# Minibinder design against bacterial ribosomal protein uS15

The target is the bacterial small ribosomal subunit protein uS15.

Target sequence: MNINKQEIISEFSDKPNDTGSSKVQIAILTKKIELLTKHVQKFKKDTSSRRGLLLMIERRRKLLSYIKKKNIEVYSEILSKLGLRK

Starting binder sequence: SAAAAVYKEVKEGGSPDEMKDKYVKEGKLEEDEAAVFRAFIISEDPDDQNDPAFLYLVAKVTGDEKARKEYEKKMEEAAAKANQ

This is the structural model for those sequences.
Amino acid sequence: MNINKQEIISEFSDKPNDTGSSKVQIAILTKKIELLTKHVQKFKKDTSSRRGLLLMIERRRKLLSYIKKKNIEVYSEILSKLGLRK
Amino acid sequence: SAAAAVYKEVKEGGSPDEMKDKYVKEGKLEEDEAAVFRAFIISEDPDDQNDPAFLYLVAKVTGDEKARKEYEKKMEEAAAKANQ
Repeated sequence: MNINKQEIISEFSDKPNDTGSSKVQIAILTKKIELLTKHVQKFKKDTSSRRGLLLMIERRRKLLSYIKKKNIEVYSEILSKLGLRK
Repeated sequence: SAAAAVYKEVKEGGSPDEMKDKYVKEGKLEEDEAAVFRAFIISEDPDDQNDPAFLYLVAKVTGDEKARKEYEKKMEEAAAKANQ
């Protein structure tokens, strides 16, 4: 699987700060989750990937919760840009 | 067991797709978690009922937060061991 991390960084890394780094991590996790979700649907015996996928989803959830506490406006922006609904 | 009960409910509820959609609509699982849930249900691996990833999802569906945290930790331990 090939993820264009440079494109993600340019879109989400507006400033070198704590929230900017978390936005990039969430964006990268989102792309990895999308790709791995397709993979686990196709490869029904790959249980290691299932565990990895769930861990990435949980990590993203924790990062989003952190950002929501720090800056609700940045949180709303991230959800909109990534098409996440909560 | 809770896992066996979930398996039975899915079989009696019509299909893996219908049950995963139900859990998403109820807010119990995110879409990507539901995809993993479906993969476990259609898997032919007899050890699925003991897999910490499946038990994590069962805990989410049944609302057992203590079990969810326990199986999250077990998934982390399994991932760390696999990286050695």

All structures and binding outcomes described here are computed, not measured.

## Charged contacts and the patch around target Leu54

Predicted affinity for the Lys60Glu variant falls sharply from that of the starting design, the first baseline. In the binder's helix 5, Lys60 sits near the like-charged target Arg61. Glutamate forms a salt bridge with that arginine but lies close to target Glu58, exchanging one repulsion for another. Binder Glu30 also gives up target Arg60 to binder Asp32, which loses its hold on target Thr37. The reversal seems to disturb a wider network than the pair it repairs.

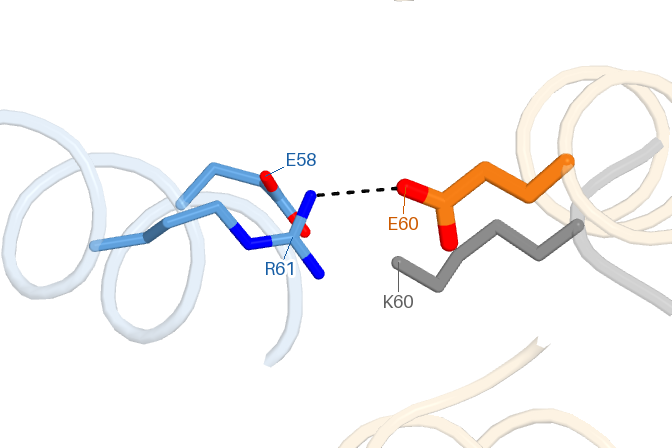
Lys60Glu beside target Glu58 and Arg61, with the old side chain gray, the new one orange and target residues blue. Dashes in these pictures mark polar contacts in a single prediction; the text goes by what most predictions agree on, which may be fewer bonds.

Were the binder to take on Asp48Trp + Met75Tyr, the predicted result would be about the same binding, so the baseline stays. Asp48 in helix 4 forms a salt bridge with target Arg50, while tryptophan finds no lasting partner. In helix 6, Met75 rests against target Arg51, Leu54 and Leu55, and tyrosine keeps only the leucines. New contacts elsewhere, including binder Glu33 against target Glu58, may offset these losses.

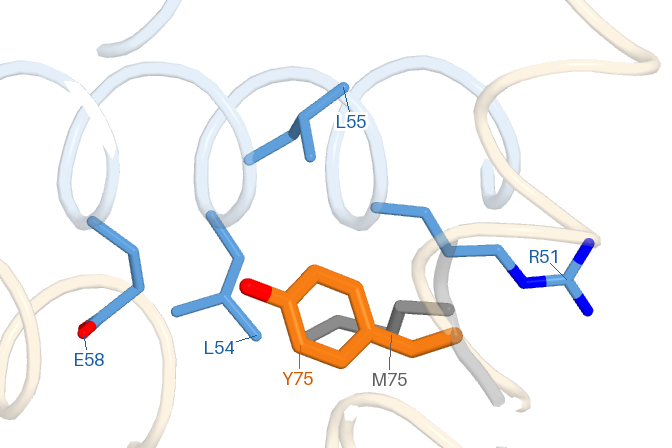
Met75Tyr with target Arg51, Leu54, Leu55 and Glu58.

For Glu30Phe + Leu57Tyr, the predicted consequence for complex formation is a large loss. The variant cannot be placed reliably on the target, so its contacts are unknown. In the baseline, binder Glu30 reaches from a loop to target Arg60 and Arg61, and binder Leu57 in helix 5 meets target Leu54. Phenylalanine cannot form those salt bridges, and tyrosine may crowd the leucine contact. Either could be responsible.

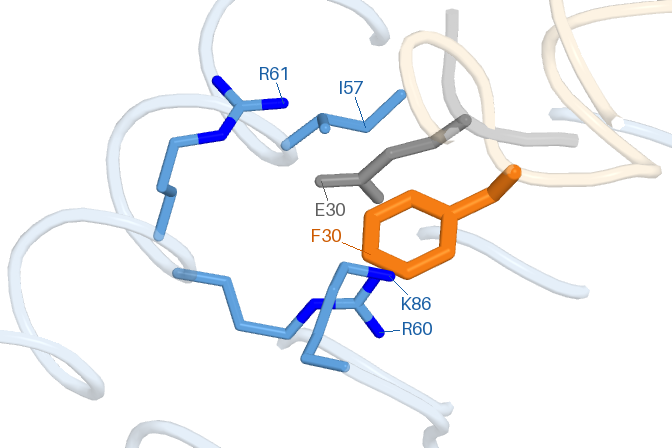
Glu30Phe laid onto the baseline pose, with target Ile57, Arg60, Arg61 and Lys86.

Think of Asp45Ser + Met75Tyr as a downgrade to predicted binding. The binder's loop residue Asp45 has no regular partner, whereas serine hydrogen-bonds to target Thr47 and the backbone of target Lys45. Tyr75 again keeps the target leucines without Arg51. Elsewhere, binder Glu30 loses its salt bridges to target Arg60 and Arg61, which may outweigh the added hydrogen bonds. Since Tyr75 also appeared in a neutral design, it cannot simply take the blame.

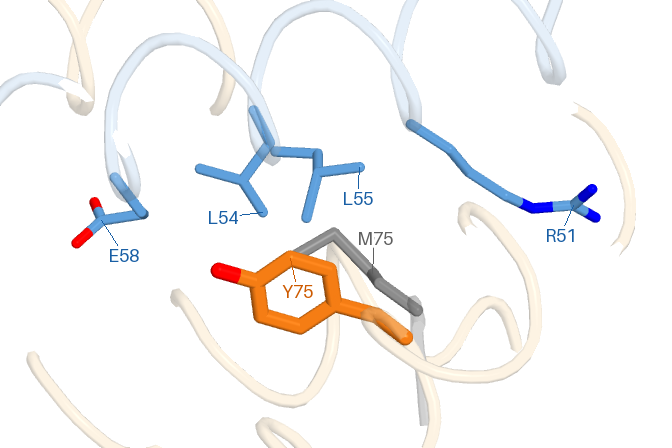
Met75Tyr among target Arg51, Leu54, Leu55 and Glu58.

## The contacts at target Thr37 and Arg51

The Asp32Gln + Ala79Leu variant is predicted to associate with the target more readily than the baseline, and takes its place. In helix 3, Asp32 touches target Ile33, Thr37 and Ile57 and hydrogen-bonds to the threonine. Glutamine keeps only the packing with Ile33 and Thr37. In helix 6, Ala79 just grazes target Leu55, while leucine reaches target Arg51. The carbon chain of an arginine offers a useful nonpolar surface, so this contact is a plausible source of the gain, though the paired edits do not establish that.

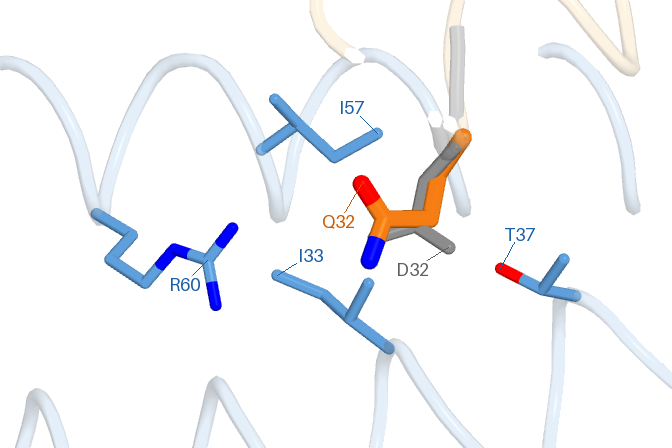
Asp32Gln with target Ile33, Thr37, Ile57 and Arg60.

Upon Leu57Met + Met75Leu, the complex is predicted to form less readily than with the new baseline. Methionine at binder position 57 still meets target Leu54. Leucine at position 75 keeps target Arg51 and Leu55 but loses Leu54. A shorter, branched side chain may span this patch less well than methionine, although the edit at 57 could also contribute.

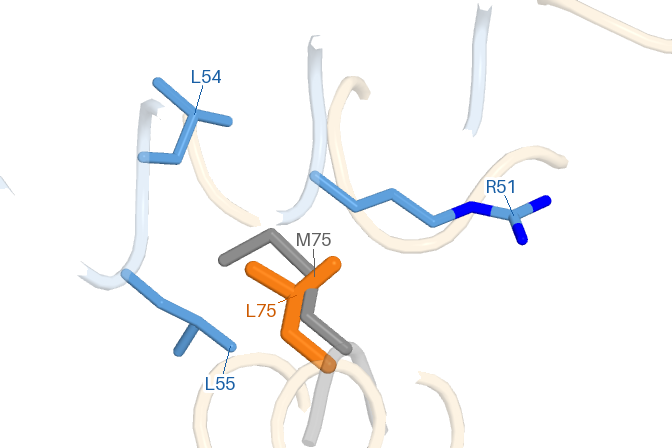
Met75Leu with target Arg51, Leu54 and Leu55.

Predicted affinity for the Ala53Trp + Met75Asp variant drops steeply, and no dependable binding arrangement emerges. In the baseline, Ala53 in helix 5 lies against target Arg51, and Met75 covers that arginine and the nearby leucines. Tryptophan may be too large for the alanine's space, while aspartate would put a charge against nonpolar surface. Their separate effects are unknown.

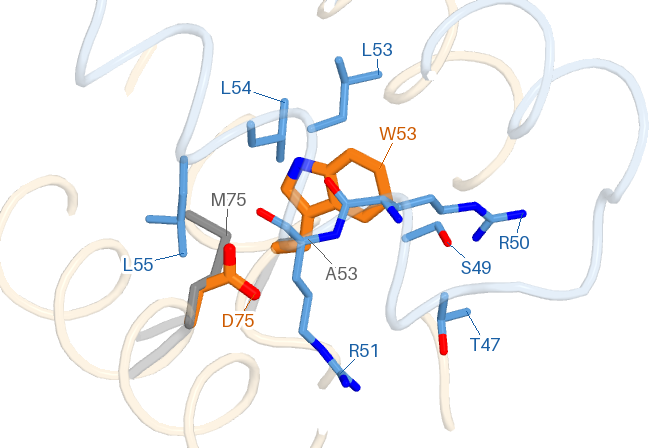
Ala53Trp + Met75Asp laid onto the baseline pose, with target residues including Arg50, Arg51, Leu54 and Leu55.

## Binder helix 3 and the loop before it

Were the binder to take on Ala39Asn, the result would be a large loss of predicted binding. Ala39 in helix 3 only brushes target Arg50. The variant docks differently, with asparagine touching and hydrogen-bonding to target Arg59. That bond belongs to another arrangement, so it is no addition to the existing interface. A larger, polar side chain may fit poorly at the original site.

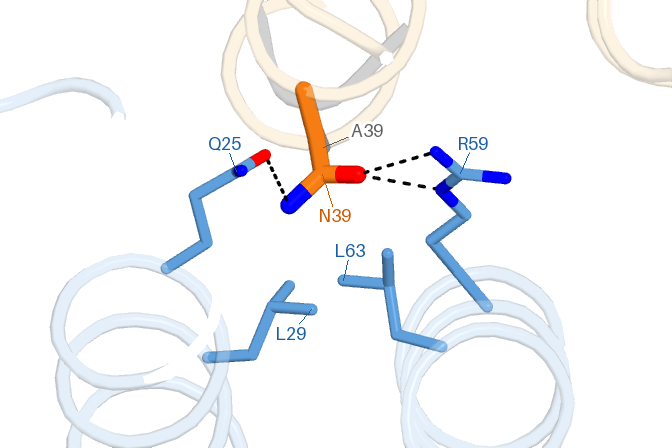
Ala39Asn with the baseline binder laid onto the new pose, near target Gln25, Leu29, Arg59 and Leu63.

Val36Arg + Lys60Glu brings a large predicted loss in complex formation. Val36 in helix 3 lies against target Arg50 and Leu54. The variant adopts a different pose, where Arg36 meets target Leu55 and pairs with target Glu58, and binder Glu60 has no consistent partner. A long, positive side chain seems ill suited to the valine's place beside an arginine, but Lys60Glu was already very costly alone.

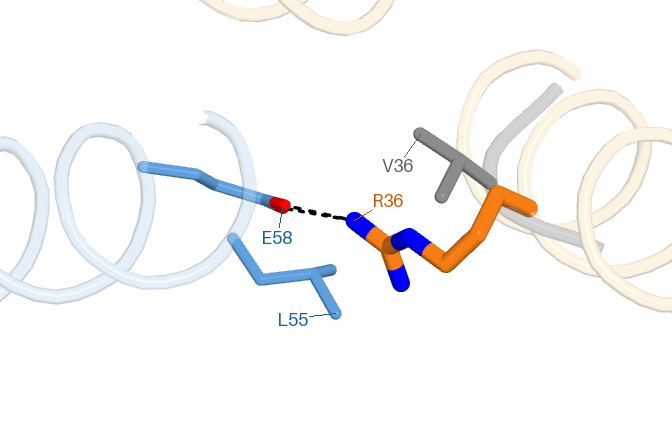
Val36Arg with the baseline binder laid onto the new pose, near target Leu55 and Glu58.

Think of Val36Phe as a step down in predicted binding. The ring keeps the valine's contacts with target Arg50 and Leu54 and adds target Val40 and Leu53. Meanwhile, binder Glu33 and Tyr56 lose target Leu54, and binder Ala53 loses target Arg51. The bulkier side chain probably props the surfaces apart, at a cost that a new salt bridge from binder Asp51 to target Arg50 does not repay.

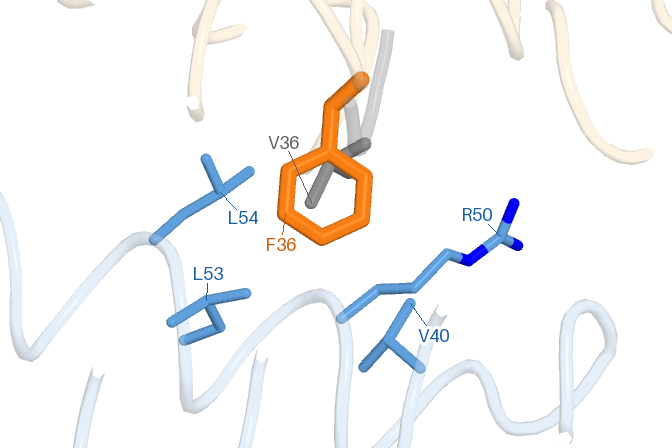
Val36Phe with target Val40, Arg50, Leu53 and Leu54.

The Glu30Asp variant is predicted to associate far less readily than the baseline. Glutamate in this binder loop bridges to target Arg60 and Arg61, whereas aspartate reaches only Arg61. The charge is unchanged and the side chain is one carbon shorter, which suggests that reach matters here. An earlier design lost the same bridge with little net effect, but there binder Asp32 took over Arg60, and the current Gln32 has no charge to do so.

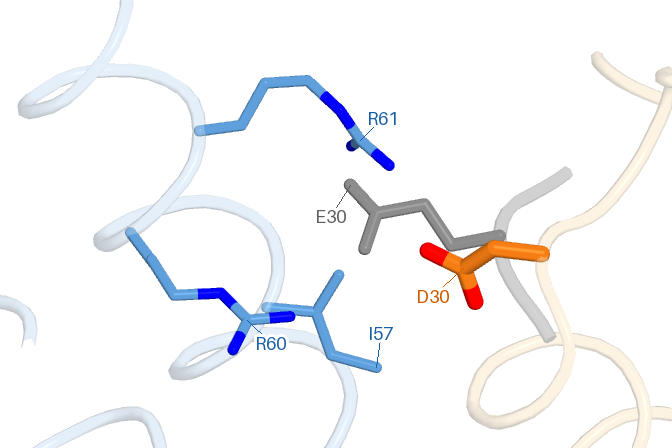
Glu30Asp with target Ile57, Arg60 and Arg61.

Upon Ala35Val, the complex is predicted to form more readily, and this design becomes the baseline. Ala35 in helix 3 makes only glancing contact with target Gln41. Valine settles against both Gln41 and Thr37 on the target helix, apparently filling space that alanine leaves open. Binder Glu33 also ceases to sit near the like-charged target Glu58, which may help. As the only edit, valine can be credited with the gain.

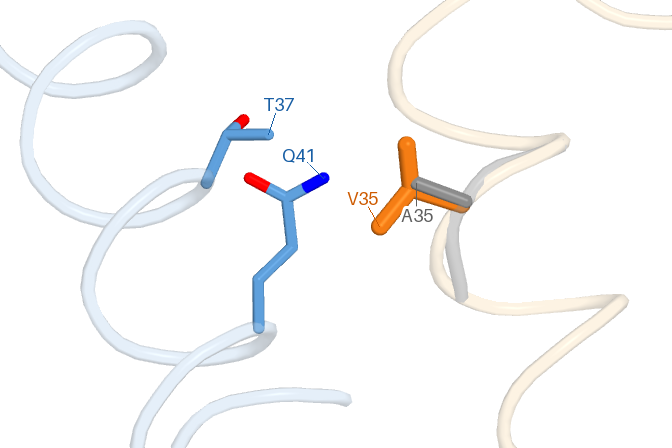
Ala35Val with target Thr37 and Gln41.

Predicted affinity for the Gln32Asp + Ala39Asn variant falls far below the new baseline, and its position on the target is uncertain. The edits replace the glutamine resting on target Ile33 and Thr37 and the alanine skimming target Arg50. Asparagine is the likelier culprit, since it was harmful alone and Asp32 was compatible with the starting pose.

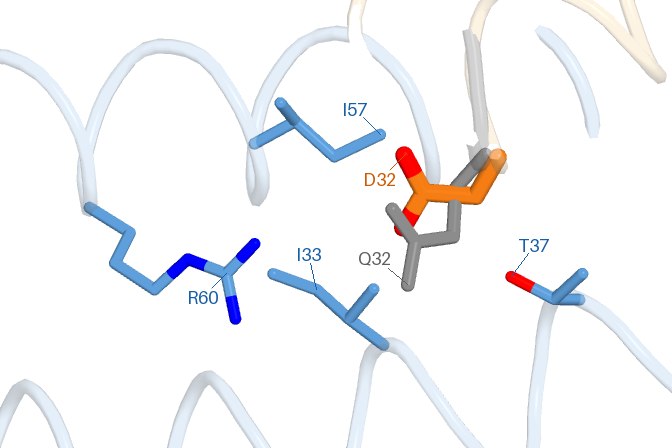
Gln32Asp laid onto the baseline pose, with target Ile33, Thr37, Ile57 and Arg60.

## Around the rim of the interface

Were the binder to take on Gln32Asp + Asn50Lys, predicted binding would hardly change, and the baseline is kept. Aspartate retains target Ile33 and Thr37 and restores the hydrogen bond to Thr37, while binder Glu31 loses a salt bridge to target Arg85. Position 50 in helix 4 stays out of regular contact with either side chain. This tolerance of Asp32 suggests, without isolating it, that Leu79 supplied the earlier gain.

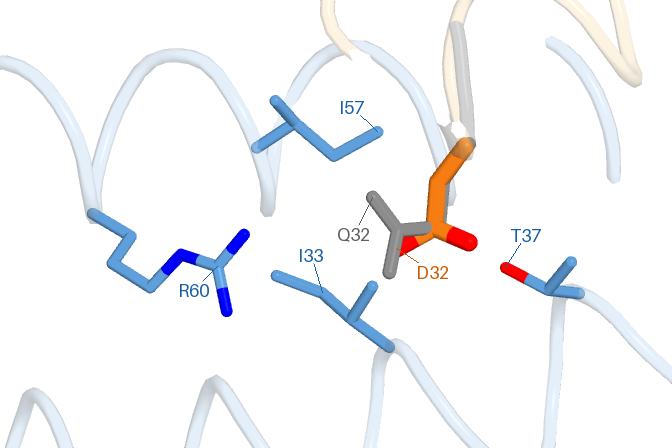
Gln32Asp beside target Ile33, Thr37, Ile57 and Arg60.

Glu72Arg makes little predicted difference to complex formation and is not carried forward. In helix 6, Glu72 pairs with target Lys62 but sits near target Glu58. Arginine reverses this, pairing with Glu58 and approaching the like-charged Lys62, and also leans on target Leu55. Either charge meets both attraction and repulsion, which may explain the even result.

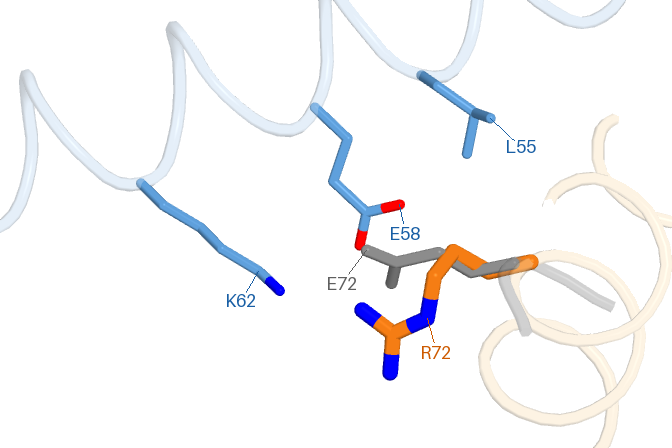
Glu72Arg with target Leu55, Glu58 and Lys62.

Think of Ala39Asn, now made alone on the Val35 baseline, as a downgrade to predicted binding. Alanine lightly touches target Arg50, while asparagine lies against target Lys44. These contacts do not explain the loss, but every design with Asn39 fares worse than its baseline.

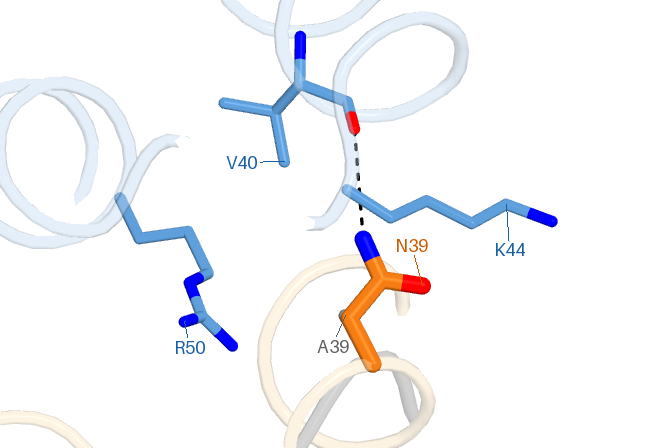
Ala39Asn with target Val40, Lys44 and Arg50.

## The interface as a whole

The best design carries Asp32Gln + Ala35Val + Ala79Leu. It is predicted to bind far better than the starting design, with a confidently modelled interface.

Final binder sequence: SAAAAVYKEVKEGGSPDEMKDKYVKEGKLEEQEAVVFRAFIISEDPDDQNDPAFLYLVAKVTGDEKARKEYEKKMEEALAKANQ

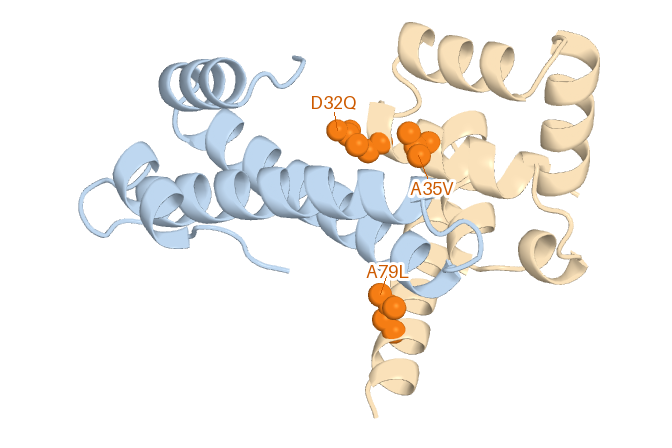
The final complex, with the target pale blue, the binder pale orange and side chains that differ from the start as orange spheres.

The predictions favor a close nonpolar fit around target Leu54, Leu55 and the carbon chains of Arg50 and Arg51. On the binder, this means compact Val36, small Ala53, Leu57 and flexible Met75, though the last three were changed only in paired edits. They also favor modest growth where alanine scarcely reaches the target: valine at 35 against target Thr37 and Gln41, and probably leucine at 79 against target Ser48 and Arg51.

Among the charged positions, the predictions favor the full reach of binder Glu30 toward target Arg60 and Arg61, and lysine over glutamate at binder position 60. Binder position 32 appears to accept glutamine or aspartate, and 72 either glutamate or arginine. They disfavor an aromatic ring at 36, asparagine in place of Ala39 and a shorter acid at 30. A new hydrogen bond or salt bridge is no guarantee of better predicted binding, especially when established contacts are lost along with it.